# Nanobody substitutions against a regulatory domain protein

The target is a regulatory domain protein, possibly a single domain of it.

Target sequence: MPVVAEVKGNVDRAARKVFDRAIDVAGGLRKLVEHRNLTWLPSLAEAAYVVVMKEVGGMTAKAIAAELGITEATVRNITSSDPEEVRRYLSGELPDLSEHVAGGLAKLAFGQLREEGKI

Starting nanobody, numbered sequentially along the chain: QLQLVESGGGLVQAGGSLRLSCTASGSYVAMGWFRQGPGKEREFVAYIWAIGSNTYYADSVKGRFTISRDNAKNTLYLQMNSLKSEDTAVYYCAAATSIFGGSSVWGKGTRVTVSS

The two are predicted to dock like this:
């Protein structure tokens, strides 16, 4: 099995863990049923990969953008996101999640997994 | 064209140690080691990302082998301690040059023989 297959497998698994944890942070699977729209879910998936490639792989914004077929600006927006917007959602200050919180949510989820030794 | 050159193989007694080196001529995303023992299929040993300190090991070598790199020399290392006869193999350096593009490069290999 080539080394690229090992690396890809690890990145995919880590990104899925971040995505799943982010859903838990946002209130769990059932909470998704209560949202008016779910346009932020694709953005969350994108953010999960970006955060993993940055934090686990140490990759530059340029390299991440190339791997995912997205812009460097999008990568930088995700990596610079402030998790505080997630806390505002959890406190009730924001009624729904949006694309703007996807980066913060992914970063918060990654941080929790890292502290738990699960990533 | 990325090229990988391994070195450091040789004959060592069981319980001994060896350090393998692999020098890369260019950029990579991750590098690692694979091995092929007599009559066996090539198997994963360890890999490390080009940046940062995240490492991954096969269960059979955890605690005995340590992968590391020297970025100034663009060189990957495998420190092999507590060697066993089943570690006898040709050890191959490999690099991923892209993840989702699926690009990999292989070295020519370096032979390690562990005598009893």
């Amino acid at each position: 099995m080539p080394v690229v297959a090992e690396v890809k497998g690890n990145v995919d698994r880590a990104a899925r863990k971040v995505f799943d944890r982010a859903i838990d942070v946002a209130g769990g699977l059932r909470k998704l049923v209560e949202h008016r729209n779910l346009t932020w879910l694709p953005s969350l998936a994108e953010a999960a990969y970006v955060v993993v490639m940055k934090e686990v792989g140490g990759m530059t914004a340029k390299a991440i953008a190339a791997e995912l077929g997205i812009t460097e600006a999008t990568v930088r927006n995700i990596t610079s996101s402030d998790p505080e917007e997630v806390r505002r959602y959890l406190s009730g200050e924001l009624p729904d999640l949006s694309e703007h919180v996807a980066g913060g949510l992914a970063k918060l989820a990654f941080g929790q997994l890292r502290e738990e030794g699960k990533i | 064209q990325l090229q990988l050159v391994e070195s450091g193989g040789g004959l060592v007694q069981a319980g001994g140690s060896l350090r393998l080196s692999c020098t890369a001529s260019g950029s990579y995303v991750a590098m690692g080691w694979f091995r092929q023992g007599p009559g066996k299929e090539r198997e994963f040993v360890a890999y490390i990302w080009a940046i940062g300190s995240n490492t991954y090991y096969a269960d059979s070598v955890k605690g005995r082998f340590t992968i590391s790199r020297d970025n100034a020399k663009n060189t990957l290392y495998l420190q092999m301690n507590s060697l066993k006869s089943e570690d006898t193999a040709v050890y191959y350096c490999a690099a991923a040059t892209s993840i989702f593009g699926g690009s990999s490069v292989w070295g020519k290999g370096t032979r390690v023989t562990v005598s009893s």

All structures and binding effects here are computed, not measured, and reflect how a prediction model judges the interface.

## Round 1: Asn54→Leu and Ser98→Tyr

In the starting design, our first reference, binder Asn54 rests on target Val56 and hydrogen-bonds to its backbone, while Ser98 grazes target Val4 and Glu67. The variant ranks worse and is dropped.

The model cannot place it reliably. Leucine cannot make the side-chain hydrogen bond, and tyrosine may crowd its neighbours, but either substitution could be responsible.

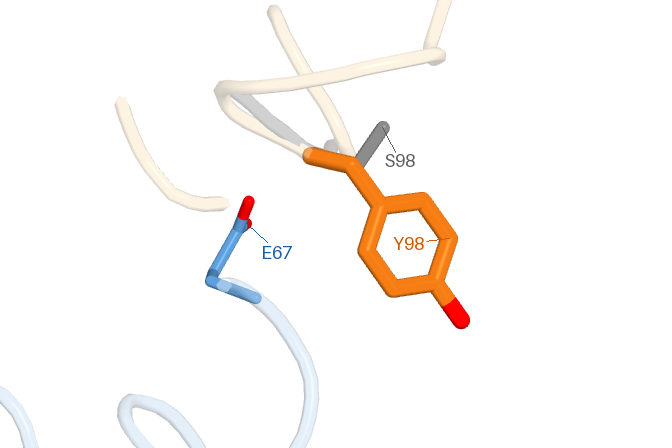
Ser98→Tyr near target Glu67, with the old side chain gray, the new one orange and the target blue. Dashes in these pictures mark polar contacts in a single prediction; the text counts only contacts that most of the models share.

## Round 2: Val29→Ile and Ile51→Lys

Binder Val29 just reaches target Glu67, and Ile51 lies against target Gly58. The modelled interface improves, making this the reference.

Ile29 now meets target Met59 and Lys51 stays on Gly58, although binder Asn54 and Ser104 lose their hydrogen bonds to the target backbone. Extra hydrophobic contact may help, as may a more polar residue beside the target loop. Their effects cannot be separated.

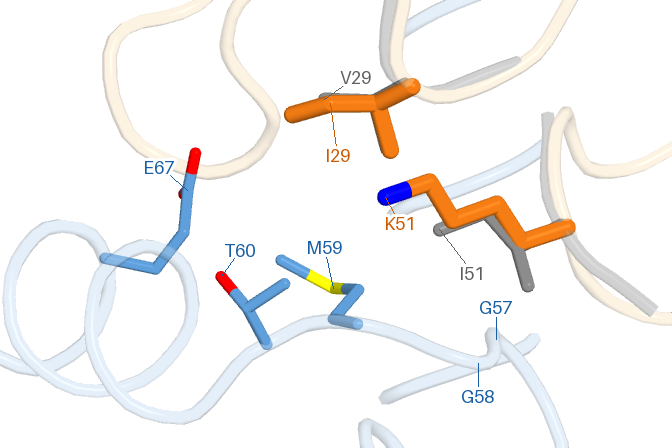
Val29→Ile and Ile51→Lys with target Gly58, Met59 and Glu67.

## Round 3: Tyr56→Met

Binder Tyr56 sits against target Asn10. Methionine gives a poorer predicted binder, so tyrosine stays.

Met56 still touches Asn10, while binder Tyr47 stops packing there. A rigid ring may suit this site better than a flexible chain, but the contacts alone do not settle it.

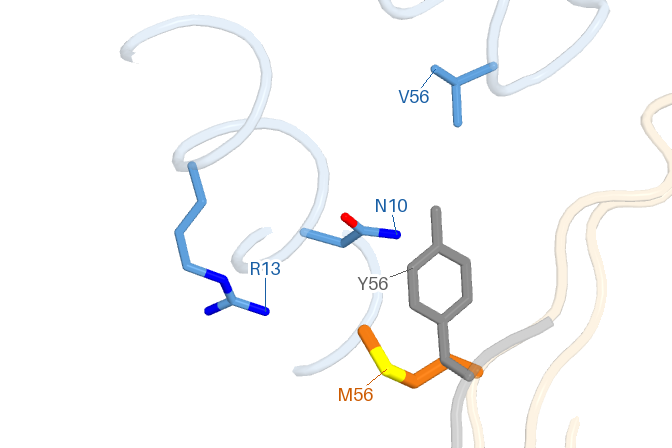
Tyr56→Met with target Asn10, Arg13 and Val56.

## Round 4: Gly52→Ser

Binder Gly52 only brushes target Val56, Gly57 and Gly58. By the model, the serine variant is more likely to bind, and it becomes the reference.

Ser52 hydrogen-bonds to the Val56 backbone and settles against Gly57, forming a backbone-to-backbone bond. Binder Asn54 also recovers its bond to Val56. A small hydroxyl side chain probably suits the backbone groups exposed where this target helix ends.

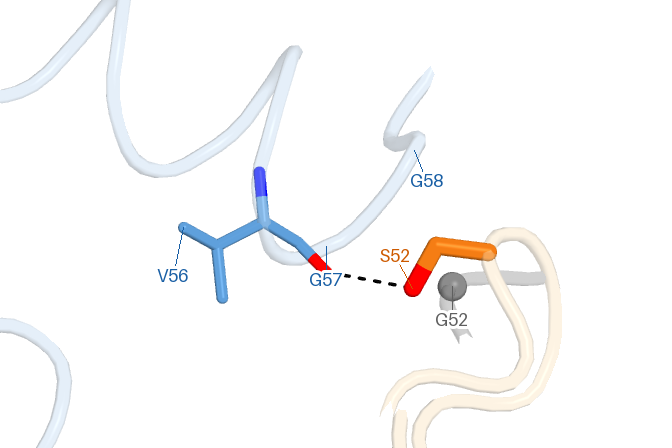
Gly52→Ser with target Val56, Gly57 and Gly58.

## Round 5: Ala95→Val

Binder Ala95 makes only glancing contact with target Val3. The ranking is about the same, and the reference stands.

Valine gets no better hold on Val3, and the small contact shifts elsewhere apparently balance out.

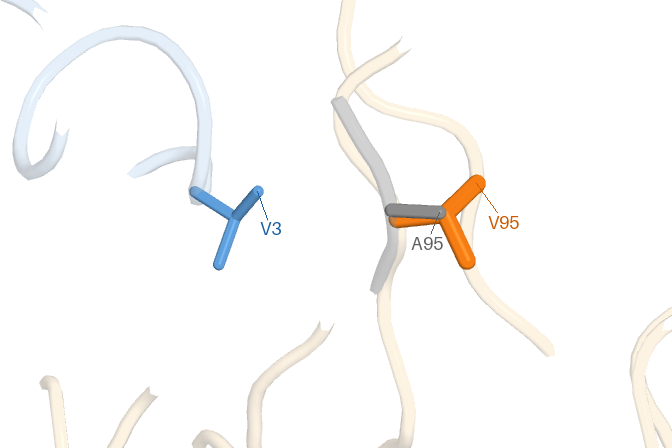
Ala95→Val near target Val3.

## Round 6: Ala30→Asp

Binder Ala30 lies just within reach of target Val7. Aspartate ranks far worse and is discarded.

No dependable complex emerges. A likely cause is the cost of stripping water from a carboxylate beside a hydrophobic valine.

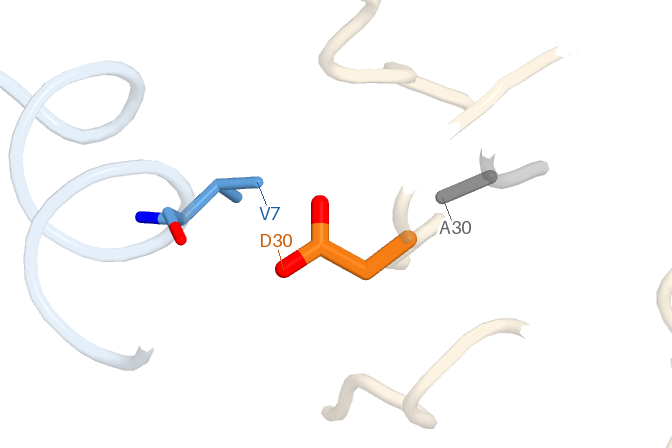
Ala30→Asp near target Val7.

## Round 7: Asn54→Tyr and Ser103→Tyr

Binder Asn54 hydrogen-bonds to the backbone of target Val56, and Ser103 skims target Val4. The model finds this pair far less likely to bind, so neither is kept.

The binding geometry is uncertain. Losing the asparagine's bond or accommodating either large ring could be the problem.

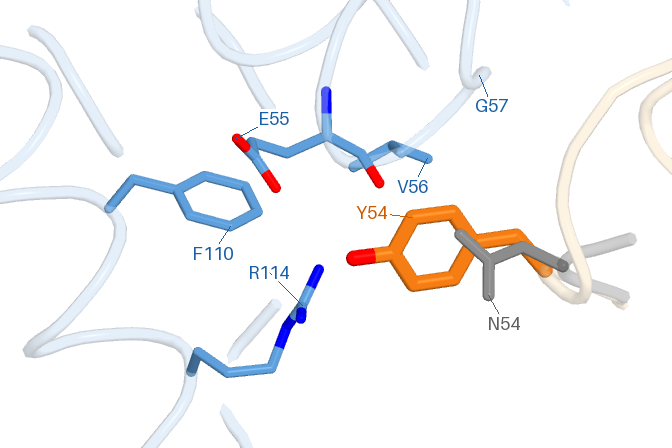
Asn54→Tyr, laid onto the reference pose, with target Glu55, Val56, Gly57, Phe110 and Arg114.

## Round 8: Ser104→Glu

Binder Ser104 rests against target Val4. The substitution yields a better predicted binder and is carried forward.

Glu104 lies along target Val3 and Val4 and hydrogen-bonds to their backbones. Binder Ala30 and Tyr47 also gain packing against target Val7 and Asn10, respectively. The first turn of a helix exposes backbone NH groups, so the carboxylate plausibly caps this target helix.

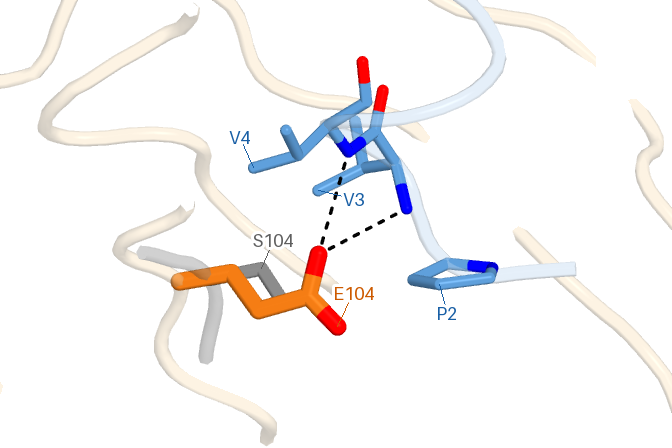
Ser104→Glu with target Pro2, Val3 and Val4.

## Round 9: Ala96→Val

Binder Ala96 lightly touches target Val3 and Val4. Predicted binding is essentially unchanged, and alanine remains.

Val96 fits against both residues and reaches target Val7 as well. Added hydrophobic contact does not automatically lift a design.

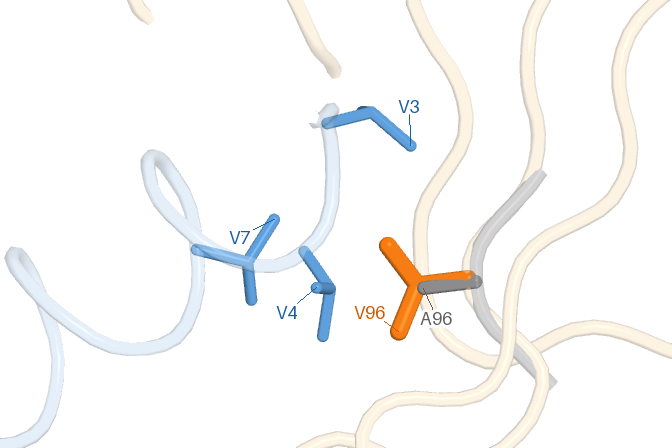
Ala96→Val with target Val3, Val4 and Val7.

## Round 10: Phe100→Pro and Ser103→Tyr

Binder Phe100 nestles among target Lys8, Tyr49, Met53, Glu67 and Leu68, with its backbone bonded to Glu67. Binder Ser103 grazes target Val4. The variant ranks far worse and is set aside.

The model finds no convincing placement. Proline removes both the aromatic ring and the backbone NH, which looks costly. However, Ser103→Tyr also features in round 7, so it may share the blame.

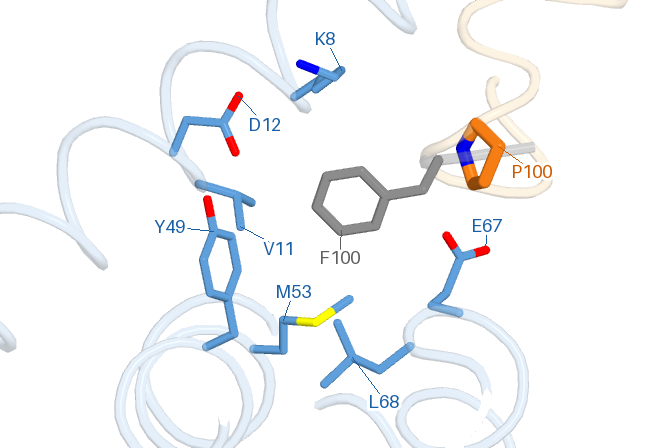
Phe100→Pro, laid onto the reference pose, with target Lys8, Tyr49, Met53, Glu67 and Leu68.

## Round 11: Ser98→Thr

Binder Ser98 hydrogen-bonds to target Glu67. Threonine ranks about level with the reference and is not adopted.

Thr98 loses that bond and only brushes target Val4 and Glu67, while binder Ile99 gains contact with target Met59. The bond may be dispensable, or the new packing may compensate.

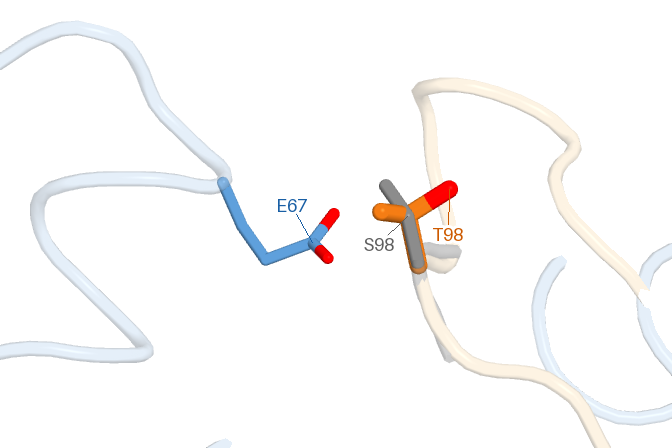
Ser98→Thr near target Glu67.

## Round 12: Tyr47→Ile

Binder Tyr47 spans target Glu6, Val7 and Asn10, hydrogen-bonding to the last. The modelled interface deteriorates, so tyrosine is retained.

Ile47 keeps only Glu6, and binder Ser52 loses its backbone bond to target Gly57. Isoleucine has no hydroxyl and seems too short to cover this helix face.

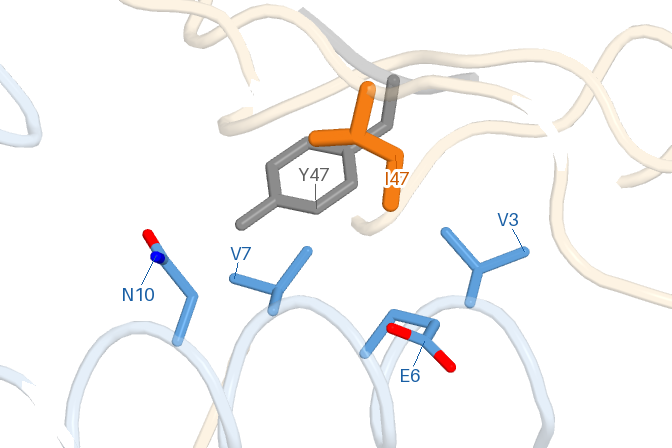
Tyr47→Ile with target Val3, Glu6, Val7 and Asn10.

## Round 13: Ser52→Gly

Binder Ser52 bonds to the target backbone at Val56 and Gly57. Restoring glycine makes binding less likely, by the model, and serine stays.

Gly52 makes only faint contact, and binder Asn54 loses its bond to Val56 too. This mirrors round 4 and suggests that serine also helps organize its own loop.

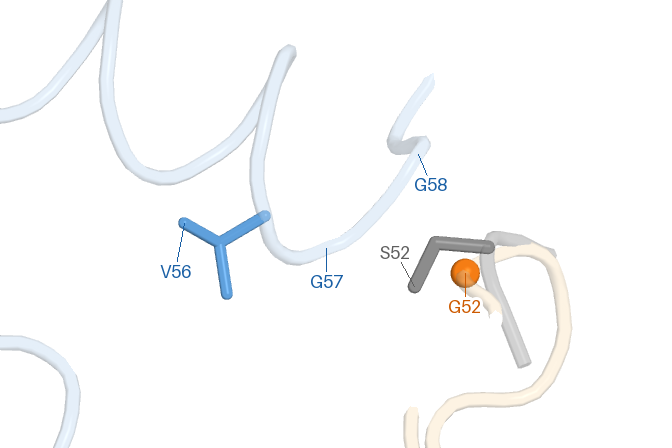
Ser52→Gly with target Val56, Gly57 and Gly58.

## Round 14: Trp49→Asn

Binder Trp49 bridges Val7 and Val11 on a target helix and Gly57 and Met59 on a target loop. The result is a far poorer predicted binder, which is dropped.

Its position on the target is unresolved. A small polar amide presumably cannot replace the indole's broad hydrophobic surface.

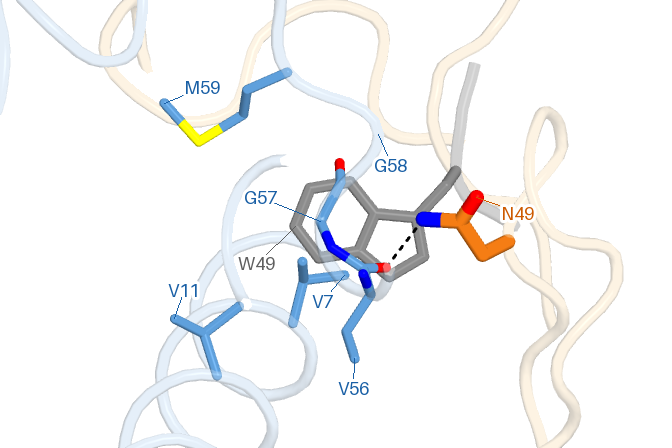
Trp49→Asn with target Val7, Val11, Gly57 and Met59.

## Round 15: Ile99→Tyr

Binder Ile99 contacts target Val7 and Lys8, and its backbone bonds to target Glu67. The modelled interface deteriorates sharply, leaving the reference in place.

Tyr99 keeps Val7 and the bond, trading Lys8 for packing against target Met53, Met59 and Glu67. Meanwhile, binder Ile29, Ala30 and Ser98 lose interactions. The larger ring may be wedging its neighbours away.

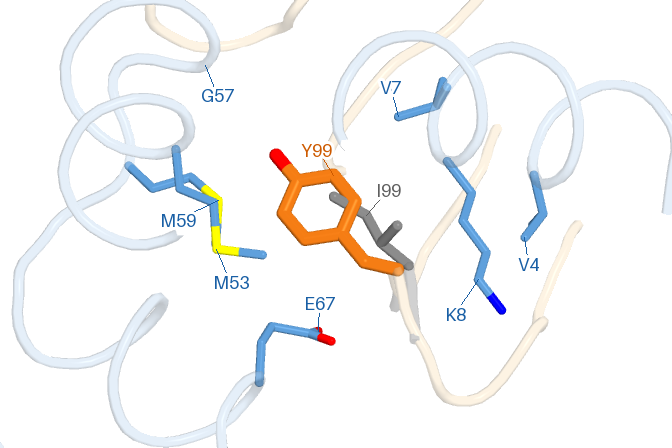
Ile99→Tyr with target Val7, Lys8, Met53, Met59 and Glu67.

## Round 16: Ile99→Leu

The starting point is again binder Ile99, against target Val7 and Lys8. Leucine leaves the ranking much as it is, so isoleucine remains.

Leu99 preserves the Val7 contact and the backbone bond to target Glu67 but loses Lys8. Since that loss is tolerated, tyrosine's bulk or polarity better explains round 15.

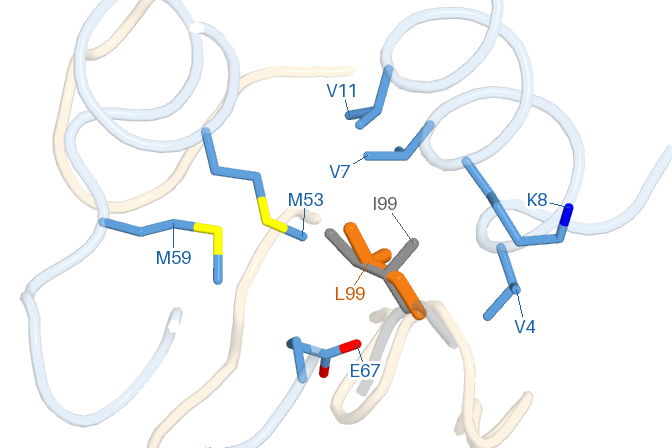
Ile99→Leu with target Val7, Lys8, Met53 and Glu67.

## Round 17: Gly102→Ser

Binder Gly102 scarcely reaches target Val4. The model rates the variant about as likely to bind, and the reference holds.

Ser102 only skims target Met1 and Val4, consistent with a peripheral position that has room for a small side chain.

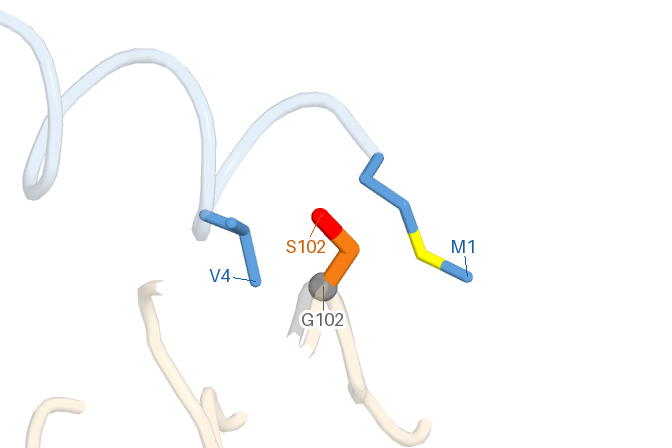
Gly102→Ser near target Met1 and Val4.

## Round 18: Ser52→Asn and Phe100→Asn

Binder Ser52 bonds to target Val56 and Gly57, while Phe100 occupies the target pocket lined by Lys8, Tyr49, Met53, Glu67 and Leu68. The pair ranks worse and is not kept.

Asn52 bonds to the target backbone at Glu55 and Val56 but loses the Gly57 bond. Asn100 hydrogen-bonds with Glu67 and gives up the rest of the pocket. New polar bonds probably fail to repay the lost aromatic packing, though neither substitution is tested alone.

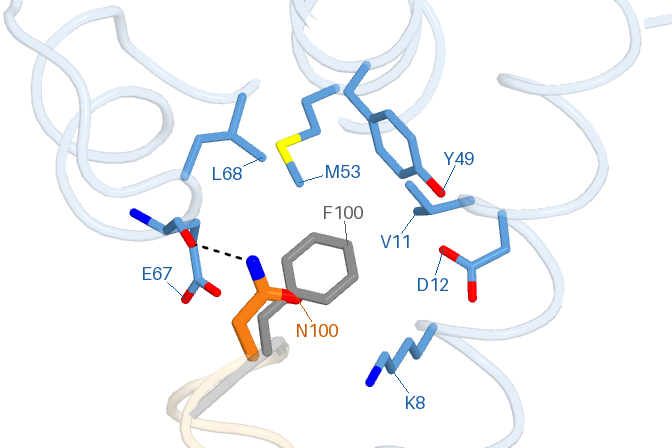
Phe100→Asn with target Lys8, Tyr49, Met53, Glu67 and Leu68.

## The final design

The best design is the reference from round 8, carrying Val29→Ile, Ile51→Lys, Gly52→Ser and Ser104→Glu. It ranks far better than the start, and its interface is confidently predicted.

Final sequence: QLQLVESGGGLVQAGGSLRLSCTASGSYIAMGWFRQGPGKEREFVAYIWAKSSNTYYADSVKGRFTISRDNAKNTLYLQMNSLKSEDTAVYYCAAATSIFGGSEVWGKGTRVTVSS

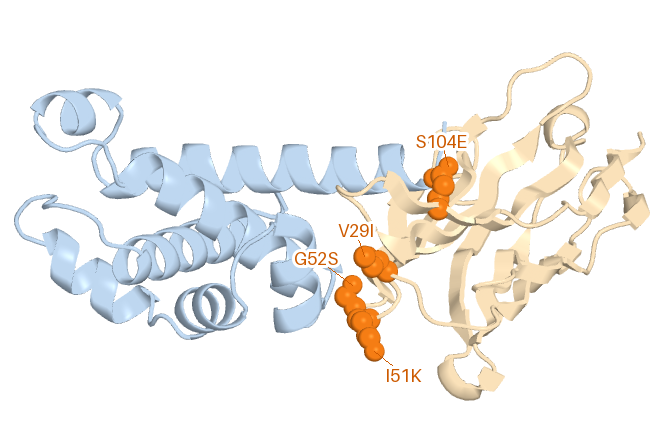
The final complex, with the target pale blue, the binder pale orange and the substituted side chains as orange spheres.

## What this target wants from a binder

The predictions favor an aromatic core on the binder: Trp49 between the target's helix and loop, Tyr47 and Tyr56 at target Asn10, and probably Phe100 in the pocket by target Tyr49 and Met53. Binder position 99 suits an aliphatic residue, either isoleucine or leucine.

Around that core, they favor polar side chains that meet exposed target backbone: Ser52, probably aided by Asn54, at target Val56, and Glu104 at target Val3 and Val4. Binder Ile29 and Lys51 are supported only as a pair.

Modest enlargements at binder positions 95, 96, 98 and 102 bring no predicted gain. The model argues against aspartate at position 30, tyrosine at 99 and replacing the core rings with smaller side chains. Tyrosine at 103 is also suspect, although it is never tested alone.